Biochemist: Our target is the molybdopterin synthase sulfur carrier subunit from Companilactobacillus: MRIKLFSVLAEKIGPTIELDLPETFTAQNILERIKSLHPDYEDVLDQSLVAVNEEYTNDEKISLESVDEIAIIPPVSGG

The starting design is an 82-residue minibinder: MSAGERRRQRRRVVRLYLEALETLNELAAGGDLDVSEYEGEQIIEPAALRRFLSRQIEEFKDSPNPAKREAARFFERLLRQV

Here is the predicted structure of the unmutated complex.
């Protein structure tokens, strides 16, 4: 599953990353996997928003087959 | 406004915001923008998106950088959809 990244995440990790996601997952599961791969960005990722199919989500269970797009929006980058 | 209409509005706001962020990513990748020059935030409501787009337009429309001027014109089109 491709994940779109922005701002500092796009610069440092790349504008997209690929994750193997289970049939059911939450937005928090996505963030945990990215933190596992890139622990230096834990604080940025802890403050990031997750949008699935153009909706912000956090703890809701999501079926992988229902997903069109996933995006991670980091917090304010200056400072 | 019905719950369905409010959900469609929220999705439109997120969609337009992601289009703007993708444009900013492209500027940064091309060396036309430092990532420190733009800020992410939780944009849920149309008014917040209008303020964000208006700020980006004002910063870019008169830039000596033609890629930034082109982005401003695109943001003006997004703003009209909000």

How does it sit on the target?

Structural biologist: All structures and binding outcomes here are computed predictions, not measurements. The binder uses its first helix and the following loop. On the helix, Arg7, Arg11 and Arg15 face the target's acidic Glu54 and Glu55, while Val14 lies against its Glu54 and Tyr56. Binder Tyr17, Leu18 and Leu21 cover a hydrophobic patch made of target Phe6, Ala71 and Ile73. The loop runs past the target's Ser7 to its Leu49 and Tyr56.

Biochemist: In the model, does Q42R tighten or loosen the complex?

Structural biologist: It tightens the predicted complex, so this variant becomes our working design, the one we build on and compare against. In the binder's loop, both glutamine and arginine rest on target Leu49. The added positive charge may suit a target rich in acidic residues, but no new salt bridge appears to confirm that.

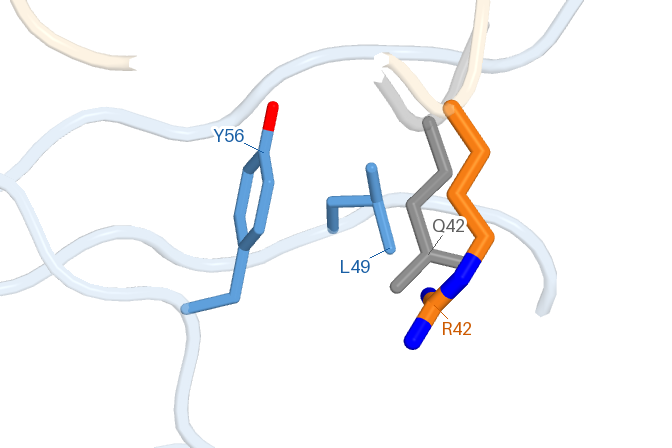
Q42R beside target Leu49 and Tyr56, with the old side chain gray, the new one orange and target residues blue. Each close-up shows one of several predicted models, with close polar atoms joined by dashes; the text counts only contacts that most of the models share.

Biochemist: How does binding shift, if at all, with R15N and G40M?

Structural biologist: Predicted binding shifts sharply downward. On the helix, Asn15 still touches target Glu54 but lacks arginine's complementary charge. In the loop, Met40 trades glycine's backbone hydrogen bond to target Val76 for contact with Ser7, Ile73 and Pro74. Binder Glu22 also ends up near the like-charged target Glu69, and binder Tyr17 leaves Ile73. Either change could be responsible.

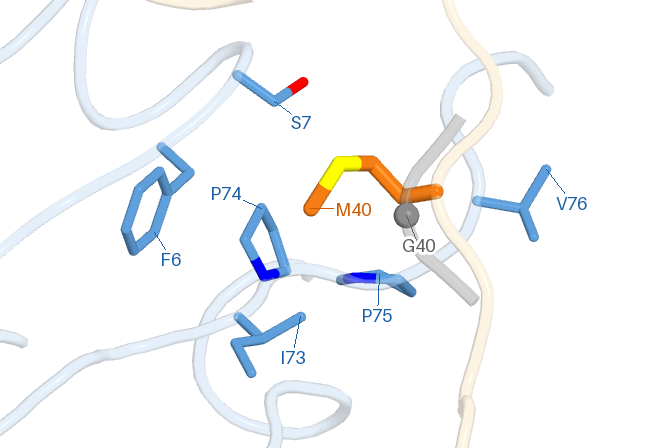
G40M with target Phe6, Ser7 and Ile73 through Val76.

Biochemist: Describe the predicted effect of Y38M.

Structural biologist: Negligible, so we keep tyrosine. Methionine at this loop position gives up a hydrogen bond to the backbone of target Ser7 but still leans on that residue, while binder Val35 picks up target Val8. The bond seems dispensable, or its loss is offset.

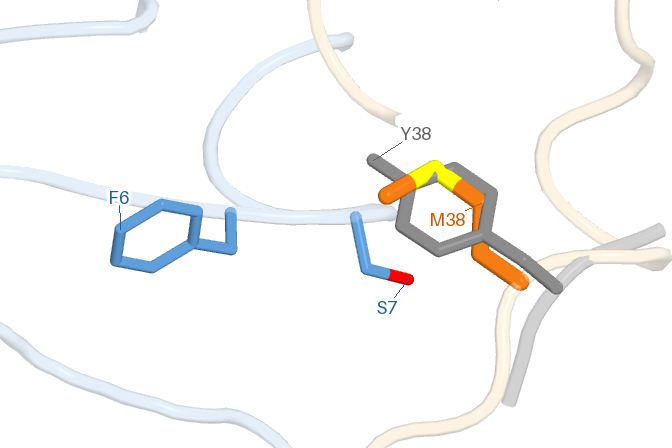
Y38M beside target Phe6 and Ser7.

Biochemist: Does I44D cost or gain us anything?

Structural biologist: Predicted binding holds about level, and the change isn't adopted. Aspartate lies against target Tyr56 as isoleucine does, suggesting that this loop position needn't be hydrophobic. Elsewhere, binder Arg42 reaches Tyr56 and binder Tyr17 loses target Ile73.

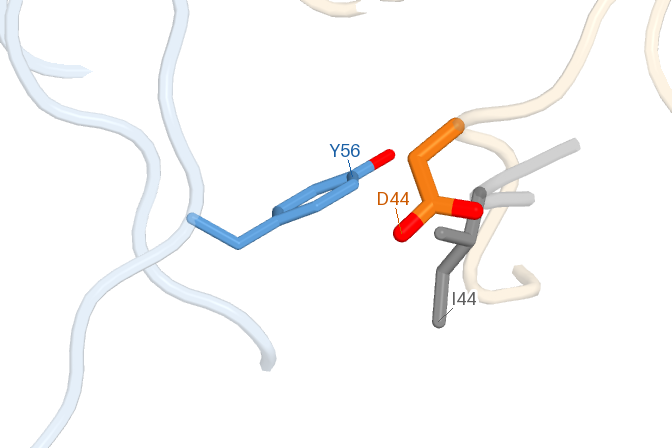
I44D beside target Tyr56.

Biochemist: Does R7K make the binder more or less effective?

Structural biologist: Less effective, in the prediction. In the working design, Arg7 on the helix only grazes target Glu55, whereas lysine forms a salt bridge with it. That looks favorable, so the contacts don't explain the decline. Arginine stays.

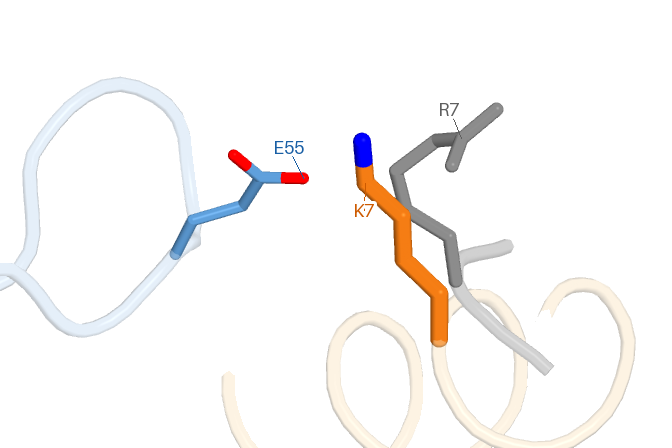
R7K beside target Glu55.

Biochemist: What happens to binding if we go with V14M?

Structural biologist: It is predicted to get much weaker. Methionine retains valine's contacts with target Glu54 and Tyr56 and extends to Ala51. My inference is that compact valine already fills the space between helix and target, so a longer side chain adds a contact at the expense of the overall fit.

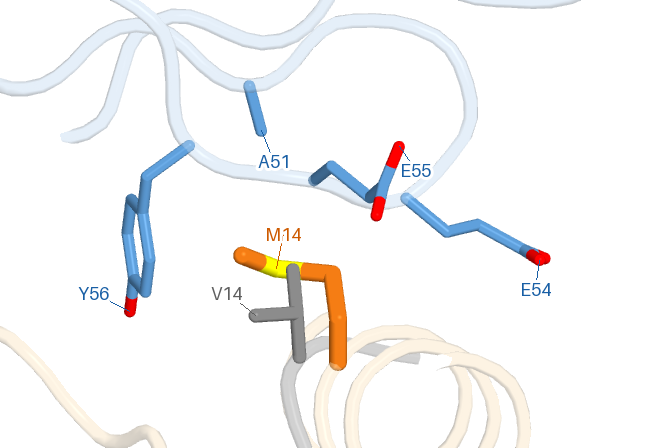
V14M with target Ala51, Glu54, Glu55 and Tyr56.

Biochemist: Does E39W tighten or loosen the complex?

Structural biologist: Neither; modelled binding is about the same, and we keep glutamate. Both side chains rest on target Val76 from the binder's loop. The large indole ring finds no additional partner, which may be why it brings no benefit.

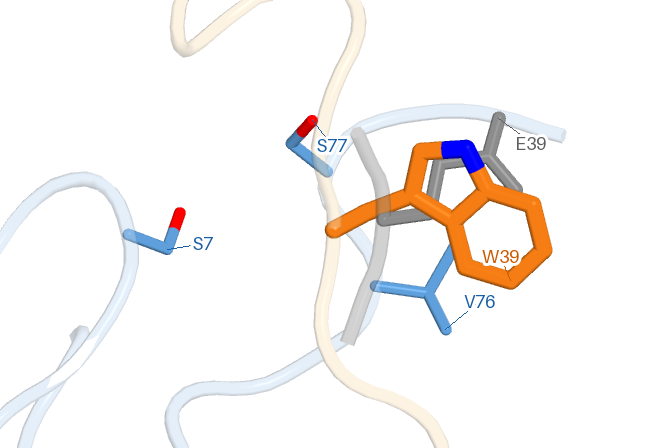
E39W with target Ser7, Val76 and Ser77.

Biochemist: Can you tell me how binding shifts with V14F and R42G together?

Structural biologist: Far downward, by prediction. Like methionine, Phe14 reaches target Ala51, and now binder Tyr17 and Leu18 both lose target Ile73. In the loop, Gly42 only brushes target Leu49 and Tyr56. Crowding at position 14 would fit the V14M result, but removing the arginine may contribute too.

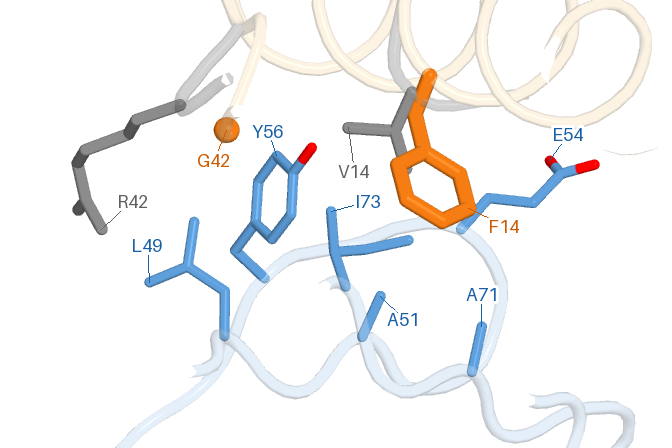
V14F and R42G with target Leu49, Ala51, Glu54, Tyr56 and Ile73.

Biochemist: How does predicted binding compare for Y38M with G40S?

Structural biologist: Similar. Ser40 keeps the loop's backbone hydrogen bond to target Val76 and adds bonds to the backbone of Pro74 and Pro75. Binder Met38 loses tyrosine's bond to target Ser7 but makes a backbone bond to Ser77, while binder Val35 slips off Ser7. The new bonds may merely repay the cost of displacing water. The working design still carries only Q42R.

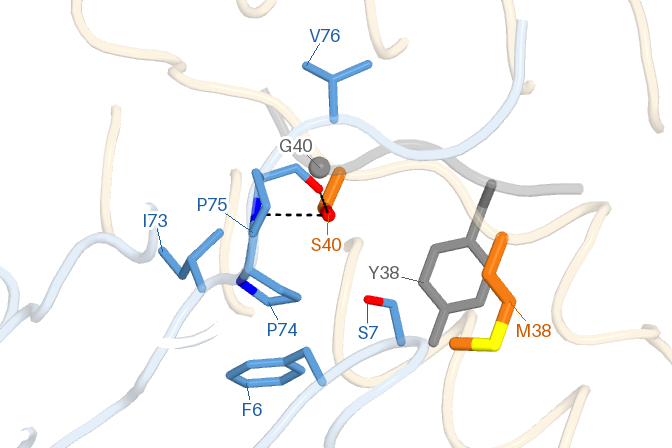
G40S and Y38M with target Ser7, Pro74, Pro75 and Val76.

Biochemist: Is there a cost or a gain from E39K with G40F?

Structural biologist: A cost: predicted binding falls. Lys39 reverses a charge in the loop and loses steady contact with target Val76. Binder Phe40 spreads over target Phe6, Ser7, Ile73 and Pro74, but glycine's backbone bond disappears, as does binder Tyr17's contact with Ile73. The ring may be too bulky, though its effect can't be separated from the lysine's.

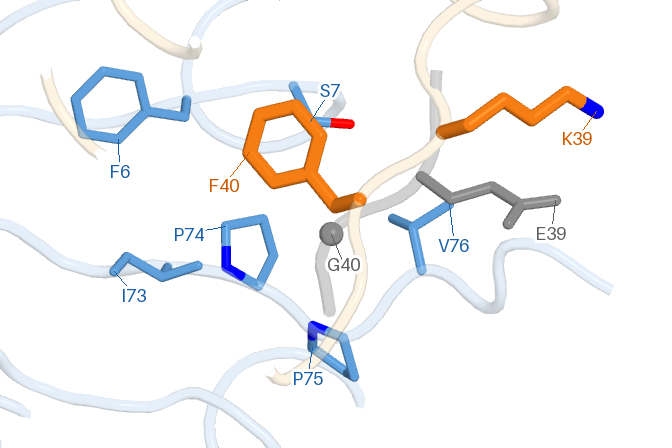
G40F and E39K with target Phe6, Ser7, Ile73, Pro74 and Val76.

Biochemist: Do Y38M and G40T render the binder more or less effective?

Structural biologist: More effective in the model, and both join the working design. Thr40 gives up glycine's bond to target Val76, bonds to the backbone of Pro74 and Pro75, and nestles against Ile73. Binder Met38 stays on target Ser7, and binder Val35 gains target Val8. Since Y38M makes little difference alone or with Ser40, the gain points to threonine. Its extra methyl group plausibly adds hydrophobic contact to the hydrogen bonding serine offers.

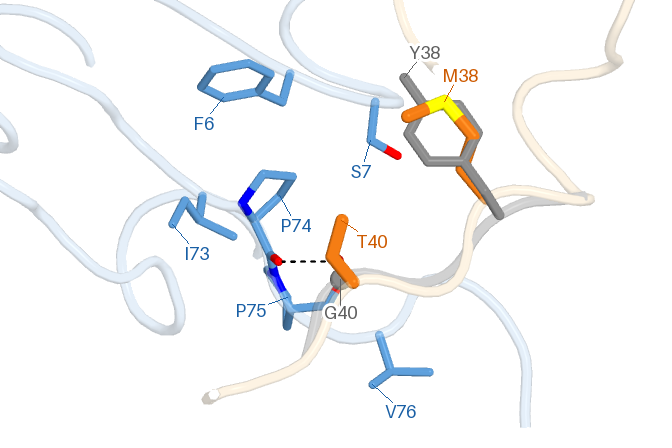
G40T and Y38M with target Ser7, Ile73, Pro74 and Pro75.

Biochemist: What happens if we then go with T40M?

Structural biologist: Predicted binding is roughly unchanged, so threonine stays. Methionine drops the hydrogen bonds and the contact with target Ile73 but lies along Ser7, Pro74 and Pro75, which may compensate. That tolerance casts suspicion on R15N in the earlier pairing with G40M, although the surrounding loop now differs.

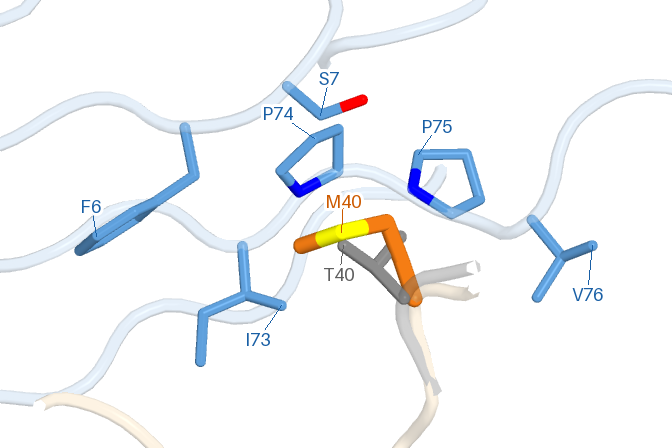
T40M with target Ser7, Ile73, Pro74 and Pro75.

Biochemist: Do L18N and R42I tighten or loosen the complex?

Structural biologist: They loosen the modelled complex greatly. From the helix, Leu18 covers target Phe6, Ala71 and Ile73, while asparagine retains only Phe6. Binder Thr40 also loses Ile73, though it gains a backbone bond to target Val76. Ile42 preserves the loop's contact with target Leu49. I suspect the polar amide on a hydrophobic patch, but losing Arg42 could also matter.

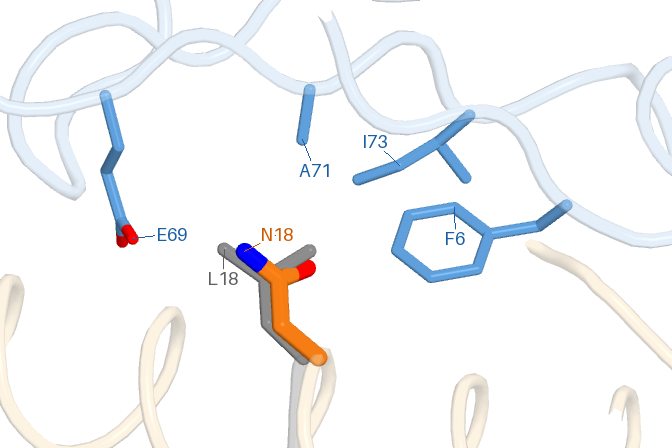
L18N with target Phe6, Glu69, Ala71 and Ile73.

Biochemist: Which way, if either, does binding shift with S36Y?

Structural biologist: Downward, in the prediction. Ser36 in the loop has no consistent partner on the target, and tyrosine only skims target Ser77. So little contact offers no clear explanation.

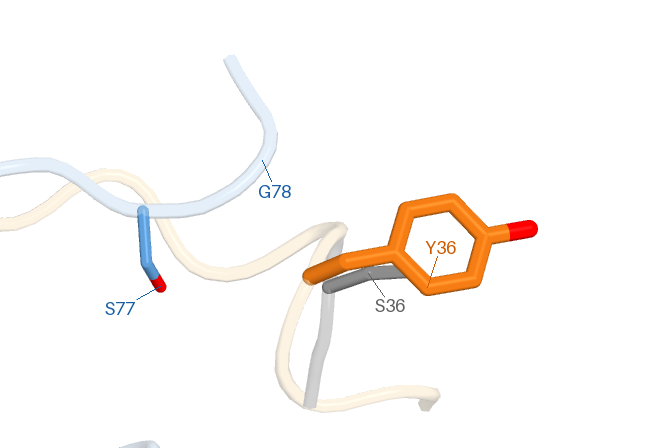
S36Y beside target Ser77 and Gly78.

Biochemist: Briefly, what is the consequence of L18W with S36N?

Structural biologist: A steep predicted decline. The model can't place this binder on the target with confidence, so there are no new contacts to interpret. Tryptophan may be too large for leucine's seat on target Phe6, Ala71 and Ile73, but I can't rule out the loop change.

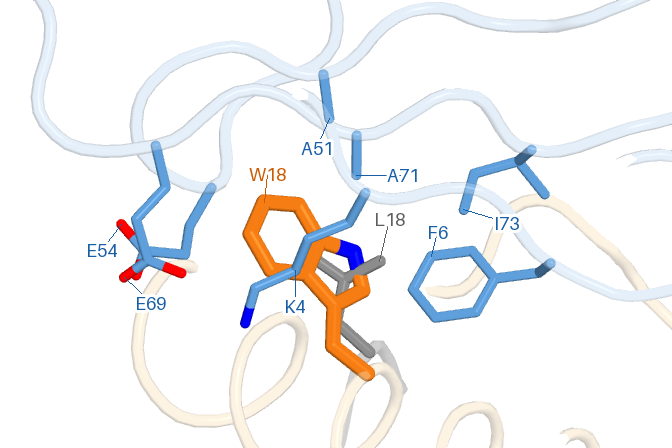
L18W with target Phe6, Ala71 and Ile73.

Biochemist: Does L18W paired with E41H cost or gain us anything?

Structural biologist: It costs a great deal of predicted binding. Trp18 keeps target Phe6 and Ala71 and reaches Ala51, Glu54 and Glu69, but leaves Ile73. Binder Tyr17 and Leu21 lose Ile73 too, and binder Val14 loses target Tyr56. In the loop, His41 exchanges glutamate's faint contacts with target Leu49 and Ile73 for Val76, and binder Arg42 gains Tyr56. Both Trp18 variants fare badly, suggesting that the ring unseats the helix, though neither isolates it.

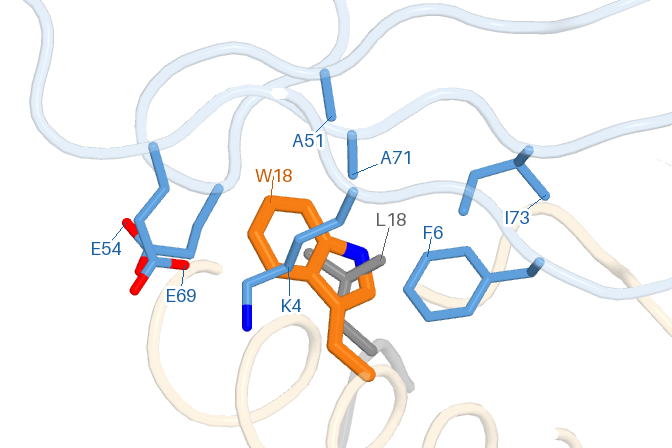
L18W with target Phe6, Ala51, Glu54, Glu69, Ala71 and Ile73.

Biochemist: Is the binder more or less effective with A28V and E41G?

Structural biologist: It is predicted to be more effective, and both changes are kept. On the helix, Val28 just reaches target Glu11, where alanine has no steady contact. In the loop, Gly41 lightly touches target Tyr56 and Val76 as well as Leu49 and Ile73. Binder Arg42 gains Tyr56, while binder Tyr17 loses Ile73. Glycine may let the loop settle, or help by removing a negative charge, but neither change can be credited alone.

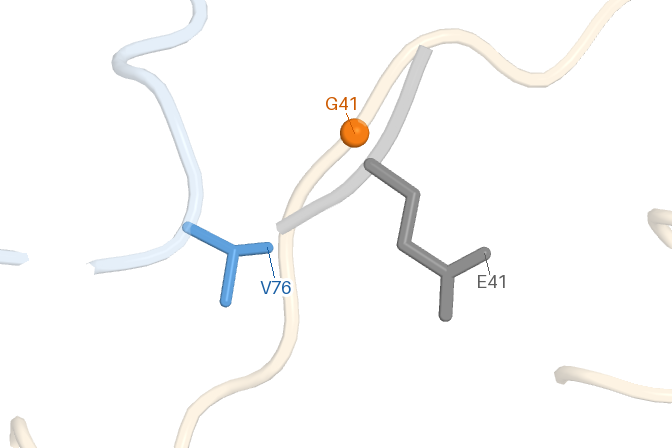
E41G beside target Val76.

Biochemist: Which design comes out best overall?

Structural biologist: The one carrying A28V, Y38M, G40T, E41G and Q42R. It has a confidently modelled interface and is predicted to bind far better than the start: MSAGERRRQRRRVVRLYLEALETLNELVAGGDLDVSEMETGRIIEPAALRRFLSRQIEEFKDSPNPAKREAARFFERLLRQV

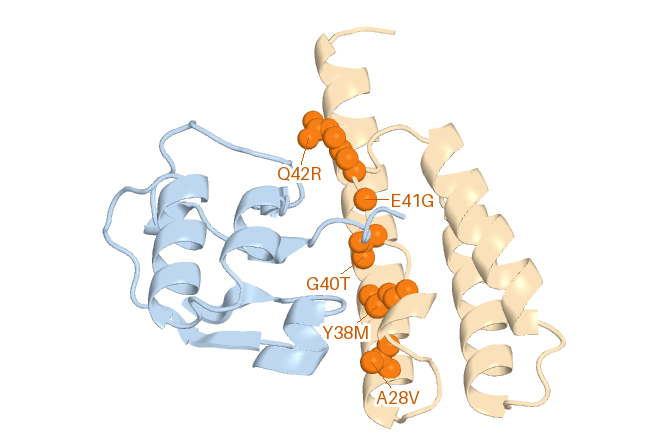
The whole final complex, with the target pale blue, the binder pale orange and side chains that differ from the start as orange spheres.

Biochemist: So what does this target want from a binder?

Structural biologist: The predictions favor a helix with moderately sized hydrophobic side chains: Val14 against target Glu54 and Tyr56, and Leu18 and Leu21 over target Phe6 and Ile73. Binder Tyr17's contact with that patch appears expendable. Arginines at binder positions 7, 11 and 15 complement target Glu54 and Glu55. Further along, binder Glu22 pairs with target Lys4, and binder Asn25 bonds to the backbone of target Leu5 and Ser7, though no variant tests those two.

In the loop, the predictions favor Arg42 over target Leu49 and Tyr56, and threonine or methionine at position 40 beside target Pro74. Binder Ile43 supplies a backbone bond to Tyr56, Gly41 is favored together with Val28, and positions 38, 39 and 44 each tolerate a quite different side chain.

They argue against lysine at binder position 7, tyrosine at 36 and extra bulk at 14. Paired changes also caution against a polar or oversized residue at 18, asparagine at 15, and Phe40 with Lys39. Extra contacts alone don't ensure better predicted binding; preserving the helix's close fit seems to matter more.